# Fitting a helical minibinder to a sigma-70 factor

A surface that mixes hydrocarbon with charge poses a chemical dilemma: its nonpolar groups favor burial, while its charged groups need partners to replace any water they lose. The target here, the DNA-directed RNA polymerase sigma-70 factor from Myxococcia, presented such a surface, with phenylalanine, leucine and valine lying among arginines and glutamates. All structures and outcomes were computed, and none was measured.

Target sequence: MDDADSDAQAMLRVAAGDRRAFARLFDRHHASVARFAFRFVGNRERAEELTQDIFVKLYRNARAYQPTARFKTFLFRVATNHCLNEVRRGEYRTPRASAAAPDGDDRDGWDREGPQGDRPDAALEGRELERAVGEALADMSARERAAFTMCRFEGMAYRDIADALEASESAVKSLIHRATLAVARRIEALQTGTVPARSRA

Starting minibinder, 87 residues: SEEEEEEEQRRLRARGDAALEEVRRAAEALEESDDDDDDDDDDARDELLDAKLQAILALLDVKQQARMYGMDIEDIIREKLRAIRAL

The predicted pose of the binder on its target:
């Protein structure tokens, strides 16, 4: 697979003003960036706005791209910095909602007593898992969230994550380990606290 | 476009299927390592737990992407999450 090398060449062409190369990079990577942004804000319109902002920044900073770095690493450095700034602004408003909020749905992890029976239990498991993961992400440090997201959602190698965060691989392993434990604890707590038939009073 | 939406829907389904398949492979590997070596049991168990976490996160990501495109795949995602828990 030569996409990373092809991306690096396209980015050099973008630095020279080639708008078609930029459109190709956008088409190839916008879904990954949108997924990354969605993990930070939990809202489709916001994730699309952040994605556009990230690609605008990528275009404006194209001349700073050095081909010795993998394009994906450069891209996610830009994306991470932008998304973390957005989360920081949201922390002064309602950080819990941003992590758990489903797309434009007022019933976002609200509350309503679910329907009863086998189907309601299955539906609650999916939403409860989303909430648990979102809460774990919201509670961890910005660097832990970024490392975890790049590792688990984008499948990036530790070396590439280390380059994107300007940290050692040892530091990245520690960040991901702590983040993984935090997420796993939230999922385990959900399962022990949600045994539905036995725990009903 | 409509063609791009159909291709994205196929990609999302394939990602969900692939996530479950990775957990199944790790579970099979754990069963095979239990026959050979005690130290390999701990490594294989850690790999299964890691695969399960990765699959859960991937399925939640697919679910959120499907909502962004207005797709209703909640029943499919729920079924796969249950399968992961059973392994």
């Amino acid at each position: 697979m030569d996409d990373a090398d092809s991306d690096a060449q396209a980015m050099l062409r973008v630095a020279a003003g080639d708008r078609r190369a930029f459109a190709r990079l956008f088409d190839r990577h916008h879904a990954s960036v949108a997924r990354f942004a969605f993990r930070f804000v939990g809202n489709r319109e916001r994730a699309e706005e952040l994605t556009q902002d990230i690609f605008v920044k990528l275009y404006r900073n194209a001349r700073a791209y050095q081909p010795t770095a993998r394009f994906k690493t450069f891209l996610f450095r830009v994306a991470t910095n932008h998304c973390l700034n957005e989360v920081r602004r949201g922390e002064y408003r309602t950080p819990r909602a941003s992590a758990a909020a489903p797309d434009g749905d007022d019933r976002d992890g609200w509350d309503r007593e679910g329907p009863q029976g086998d189907r309601p239990d299955a539906a609650l498991e999916g939403r409860e898992l989303e909430r648990a993961v979102g809460e774990a992400l919201a509670d961890m440090s910005a660097r832990e969230r970024a490392a975890f997201t790049m590792c688990r959602f984008e499948g990036m190698a530790y070396r590439d994550i280390a380059d994107a965060l300007e940290a050692s691989e040892s530091a990245v392993k520690s960040l991901i380990h702590r983040a993984t434990l935090a997420v796993a604890r939230r999922i385990e707590a959900l399962q022990t606290g949600t045994v539905p038939a036995r725990s009903r009073a | 476009s409509e063609e791009e939406e159909e291709e994205e829907q196929r990609r999302l389904r394939a990602r969900g299927d692939a996530a479950l398949e990775e957990v199944r492979r790790a579970a099979e590997a754990l069963e095979e390592s239990d026959d050979d070596d005690d130290d390999d049991d701990d490594d294989a168990r850690d790999e299964l737990l890691d695969a399960k976490l990765q699959a859960i996160l991937a399925l939640l990501d697919v679910k959120q992407q499907a909502r962004m495109y207005g797709m209703d795949i909640e029943d499919i995602i729920r079924e796969k999450l249950r399968a992961i828990r059973a392994l």

The binder's second helix made most of the starting contacts. Its L57 and L60 lay against a nonpolar patch formed by target L129, V133, F148 and F153. Binder D50 paired with target R152, binder D61 with target R35, and binder K63 and R67 with target E130. Each variant was made from the working design, the best one so far, and all mutations were in the binder.

## R to G at position 78

This variant was predicted to stabilize the complex greatly and became the working design. R78, in the third helix, had rested on target A122. Glycine only grazed A122 and A123, and binder E74 gained a salt bridge to target R127. Although glycine usually weakens a helix, removing a long, charged side chain may have let this one settle against the target.

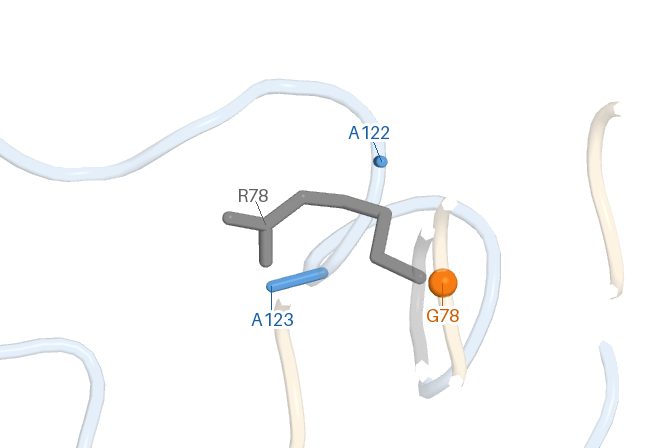
R to G at position 78 near target A122 and A123, with the old side chain gray, the new one orange and target residues blue. Only one of the repeated predictions is pictured each time, with dashes for its possible hydrogen bonds; the text counts only contacts that most of the models share.

## L to D at position 57, D to E at position 61, R to V at position 67

The triple mutant scored far below the working design, and no reliable binding geometry emerged. L57 had lain against target F148, R152 and F153, D61 had formed salt bridges to target R35 and R39, and R67 had paired with target E130. Burying a carboxylate among aromatic rings was a plausible cause, but the longer acid at 61 and the lost charge at 67 could also have contributed.

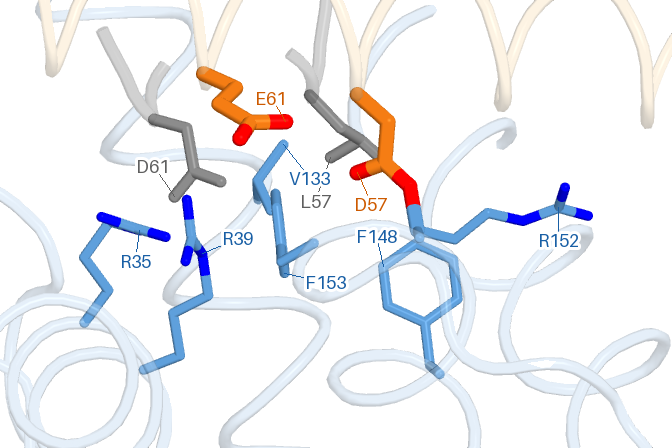
L to D at position 57 and D to E at position 61, with target R35, R39, V133, F148, R152 and F153.

## L to W at position 30, D to S at position 34, I to Y at position 56

Expected to be a stronger binder, this variant was carried forward with all three mutations. Positions 30 and 34 had no lasting target contact before or after. In the second helix, Y56 kept isoleucine's packing against target L129 and I187 and added a hydrogen bond to target Q191, suiting a spot where nonpolar surface met an amide.

The binder also shifted. Its Q64 gained a hydrogen bond to target E130, while its K63 and E74 lost their salt bridges to target E130 and R127. Tyrosine offered the most visible explanation, though its effect was not isolated.

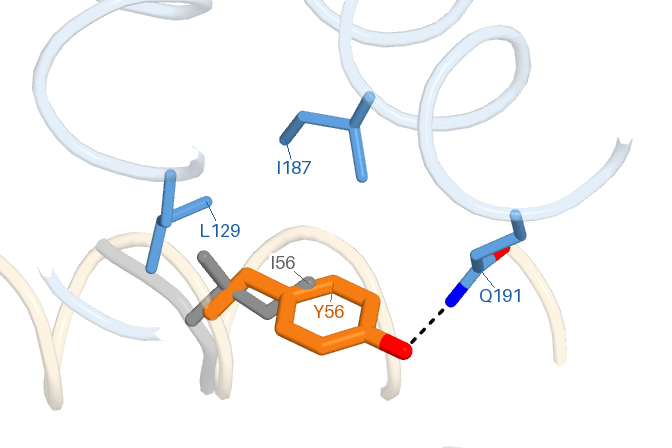
I to Y at position 56, with target L129, I187 and Q191.

## L to V at position 60, Q to T at position 65, M to Q at position 68

Together these second-helix mutations were predicted to stabilize the complex, and they entered the working design. The smaller V60 retained contact with target E130 and F153, trading V133 for L129. T65 formed a hydrogen bond to target R35, where glutamine had simply packed. Q68 preserved methionine's contacts with target A31 and R35 while adding hydrogen bonds to R35 and the A31 backbone. Supplying acceptors for the arginine probably helped, although credit belonged to the set.

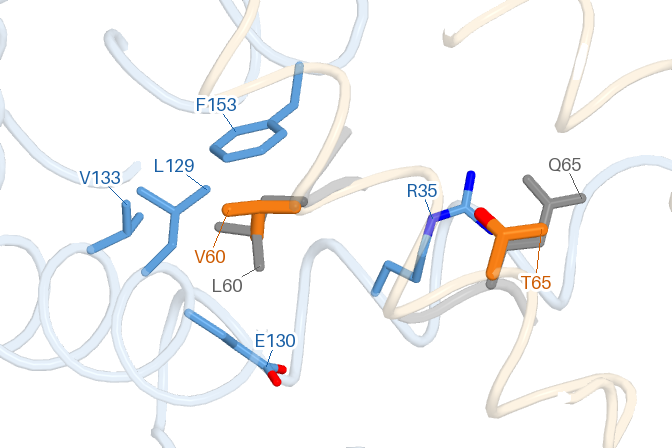
L to V at position 60 and Q to T at position 65, with target R35, L129, E130, V133 and F153.

## E to I at position 8, K to L at position 63, D to E at position 75

The result was expected to be a much weaker binder and was discarded. Position 8 stayed clear of the target, and position 75 lost a faint contact with target A122. L63 lay against target G126 and E130 as lysine had, but brought no positive charge to the glutamate. Binder Q64 lost its hold on E130, and binder L81 left target L129, suggesting a disturbance beyond the mutated positions.

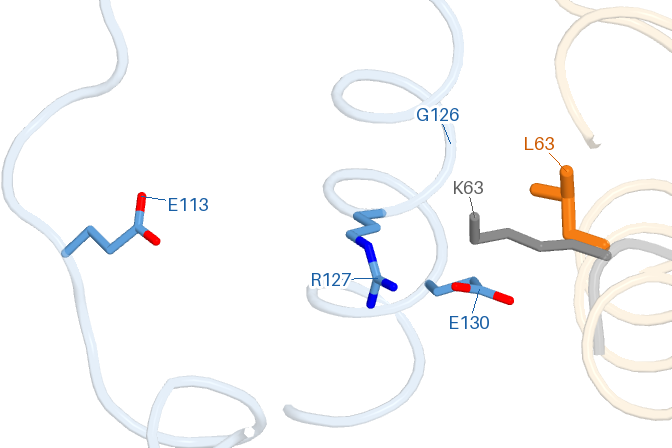
K to L at position 63, with target E113, G126, R127 and E130.

## A to L at position 27, L to E at position 49, K to L at position 63

This combination scored below the working design. Neither 27 nor 49 engaged the target in either form, and L63 touched target E130 but no longer G126. Binder E74 regained its salt bridge to target R127 without rescuing the variant. The shared leucine hinted that lysine's charge was useful near E130 even without a steady salt bridge.

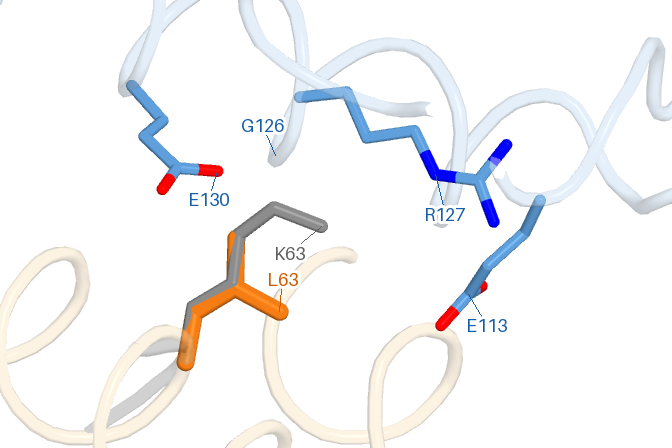
K to L at position 63 beside target E113, G126, R127 and E130.

## S to V at position 33, L to Q at position 48, K to L at position 63

These mutations were predicted to destabilize the complex. Loop position 33 and helical position 48 remained out of contact, L63 kept lysine's packing on target G126 and E130, and the bridge from binder E74 to target R127 reappeared. Leucine at 63 had again accompanied a loss, but always alongside other mutations, so its share was uncertain.

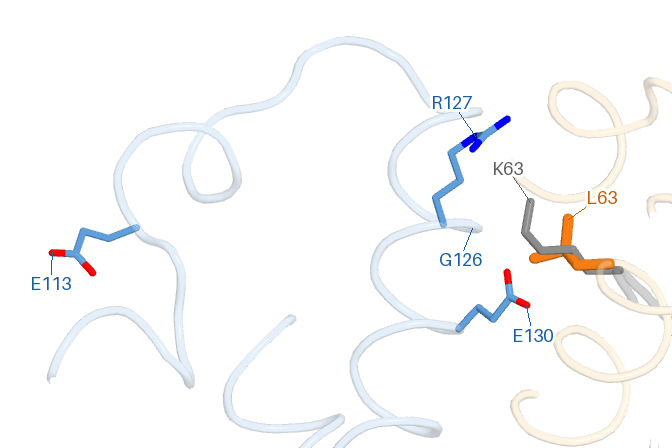
Target E113, G126, R127 and E130 around the K to L mutation at position 63.

## L to V at position 81

The variant scored about level with the working design, which kept leucine. L81, in the third helix, had packed against target E125 and L129, whereas the shorter valine only brushed them and G126. Binder K63 gained a salt bridge to target E130, and binder R82 a contact with target D121, possibly offsetting the looser fit.

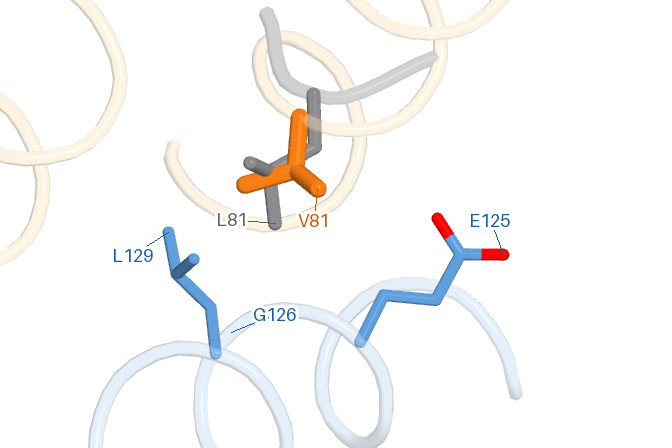
L to V at position 81, with target E125, G126 and L129.

## Y to T at position 56, D to E at position 61, D to P at position 75

A far weaker binder was expected, and the variant could not be placed on the target with confidence. Threonine was probably too short to replace tyrosine against target L129, I187 and Q191. Glutamate could have misplaced the charge that D61 presented to target R35 and R39, and proline could have distorted the third helix. Both variants carrying E61 had lost a defined binding geometry, but each had other likely causes.

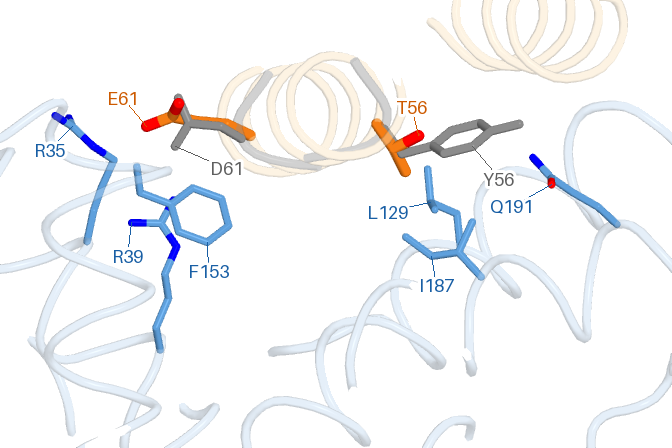
Y to T at position 56 and D to E at position 61, with target R35, R39, L129, F153, I187 and Q191.

## L to Q at position 48

On its own, this mutation was predicted to destabilize the complex. Neither side chain made lasting contact with the target, so the interface offered no explanation, though leucine may have supported the binder's own fold. The result also meant that Q48 could account for the earlier loss in which it accompanied L63.

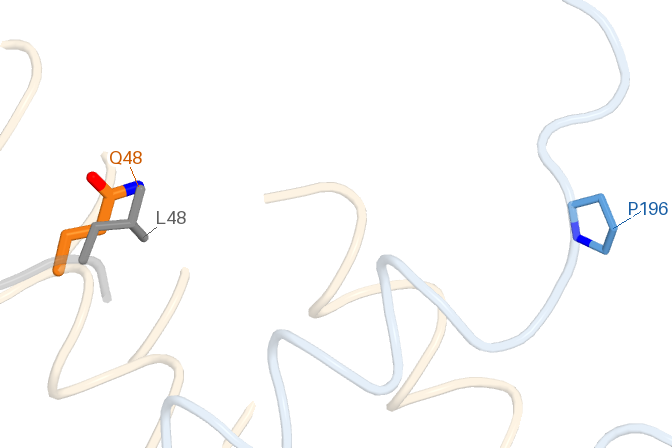
L to Q at position 48, with target P196.

## L to R at position 49, L to I at position 57, A to V at position 86

Predicted stability was essentially unchanged, and the mutations were not kept. I57 reproduced leucine's contacts with target V133, F148, R152 and F153, suggesting that the patch accepted either shape of aliphatic side chain. R49 barely reached target E188, and position 86 stayed out of contact.

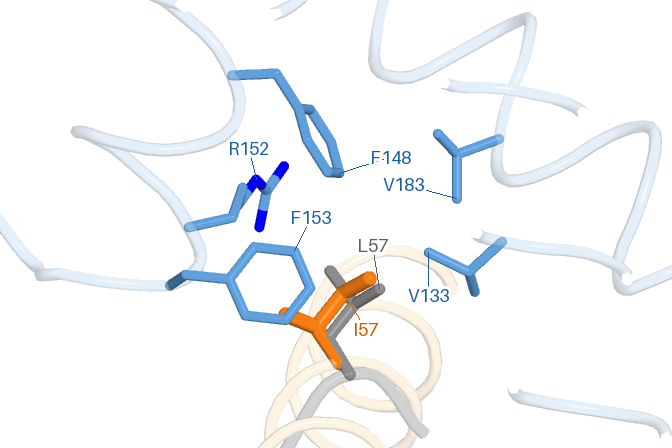
L to I at position 57, with target V133, F148, R152, F153 and V183.

## S to Q at position 33, Q to E at position 54, R to Y at position 85

The variant scored below the working design. Q54 had formed hydrogen bonds to both the side chain and backbone of target R152. E54 made a salt bridge instead but lost the backbone bond, as might be expected of a carboxylate with no hydrogen to donate. Y85 settled on target A123, whereas arginine had grazed target E125 and Q191, and position 33 remained uninvolved. The new ion pair was evidently not enough to offset the combined changes.

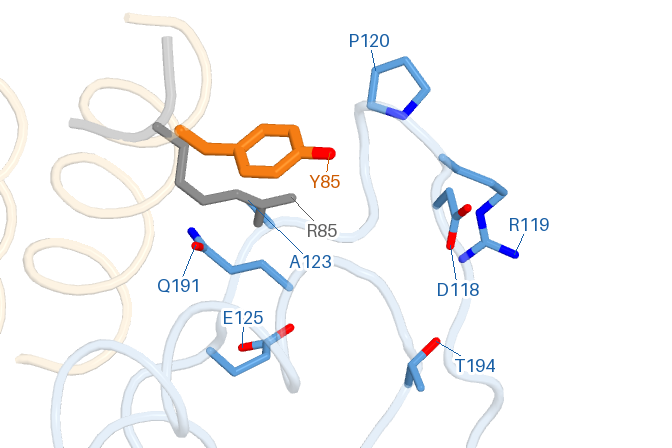
R to Y at position 85, with target D118, R119, P120, A123, E125, Q191 and T194.

## L to I at position 53, T to N at position 65, R to S at position 85

This set was predicted to destabilize the complex severely. I53 packed against target T180 and A184, where leucine had made only light contacts, and S85 gained a hydrogen bond to target Q191. However, N65 lacked threonine's hydrogen bond to target R35, and binder Q68 lost its packing on R35 and its bond to the target's A31 backbone. Disruption around R35 may have outweighed the new contacts.

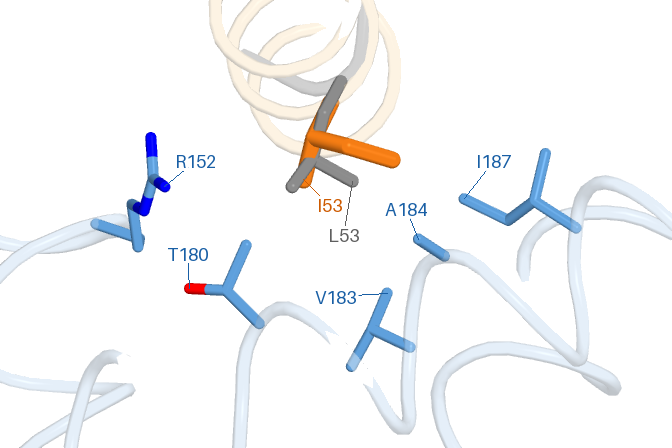
L to I at position 53, with target R152, T180, V183, A184 and I187.

## S to V at position 33, K to R at position 52, D to E at position 72

These changes were expected to yield a weaker binder. Loop positions 33 and 72 had no steady target contact in either form, R52 just reached target Q191, and binder Q64 gained packing on target F38. The contacts did not explain the loss.

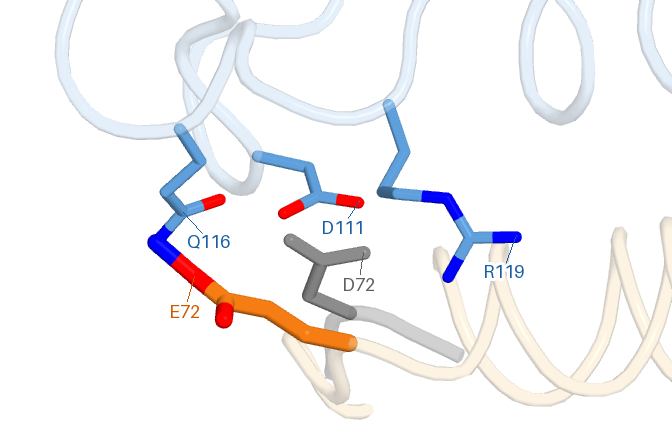
D to E at position 72, with target D111, Q116 and R119.

## E to L at position 31, L to V at position 48, R to M at position 67

The mutant scored below the working design. R67 had formed a salt bridge with target E130 while lying near the like charge of target R44. Methionine removed both interactions and scarcely touched E130. The attraction may have been worth more than the repulsion cost, although the noncontacting positions could also have mattered, particularly as L48 had already proved sensitive.

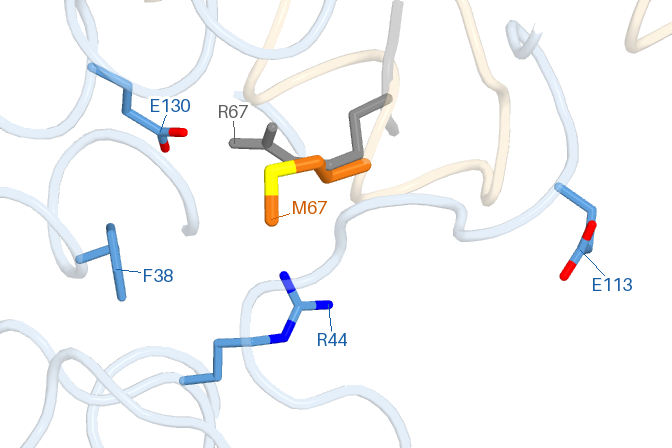
R to M at position 67, with target F38, R44, E113 and E130.

## E to Y at position 31, Y to W at position 56, I to M at position 77

The three mutations were predicted to destabilize the complex. W56 still covered target L129, I187 and Q191 but lacked tyrosine's hydrogen bond to Q191. Position 77 lost a faint contact with target G126, binder L81 came away from L129, and position 31 remained uninvolved. The larger ring may have crowded its neighbors while offering no well-placed substitute for the hydroxyl.

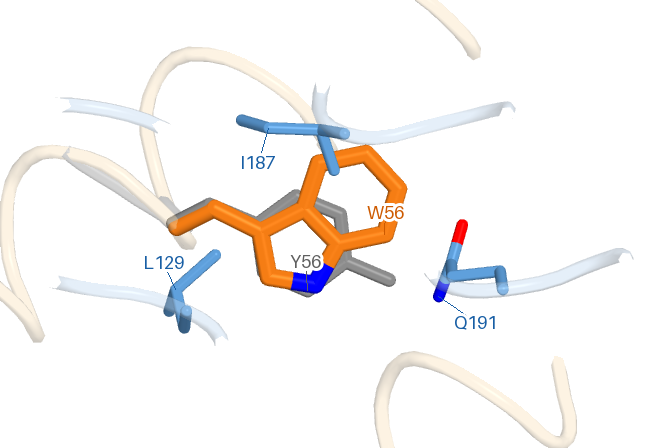
Y to W at position 56, with target L129, I187 and Q191.

## D to E at position 43

This variant scored about the same as the working design and was not adopted. Neither acid engaged the target from this part of the second helix. Binder Q64 lost its packing on target E130 and binder R67 moved away from target R44, with no apparent net effect.

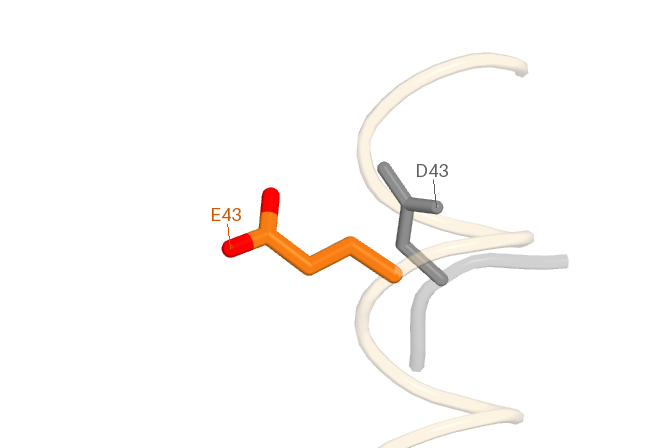
D to E at position 43, with no target residue near enough to be drawn.

## The final design and the preferences of the site

The best design was the fourth variant, which combined G78, W30, S34, Y56, V60, T65 and Q68. It had a confidently modelled interface and was expected to be a much stronger binder than the start.

Final sequence: SEEEEEEEQRRLRARGDAALEEVRRAAEAWEESSDDDDDDDDDARDELLDAKLQAYLALVDVKQTARQYGMDIEDIIGEKLRAIRAL

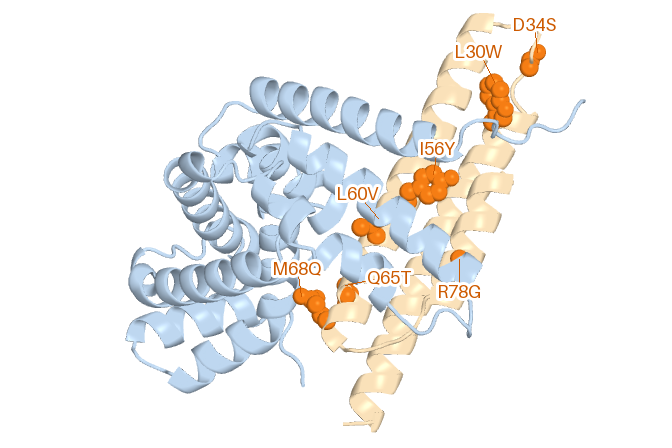
The final complex, with the target pale blue, the binder pale orange and side chains that differ from the start as orange spheres.

The predictions favored a second helix with a nonpolar center: leucine or isoleucine at 57 against target V133, F148 and F153, valine at 60 near target L129, and tyrosine at 56 to cover target I187 and bond to Q191. On the third helix they favored glycine over arginine at 78, facing target A122, the only improvement traced to a single mutation.

Around that center, the favored designs matched the target's polar groups. Binder D61, Q64, T65 and Q68 supplied oxygen atoms to target R35 and R39, binder D50 and Q54 held target R152, and binder K63 and R67 kept positive charge near target E130.

The predictions argued against glutamine at 48 and, less certainly because they came in combinations, against an acid at 54 or 57, a longer acid at 61, threonine or tryptophan at 56, asparagine at 65, nonpolar residues at 63 or 67, and proline within the third helix.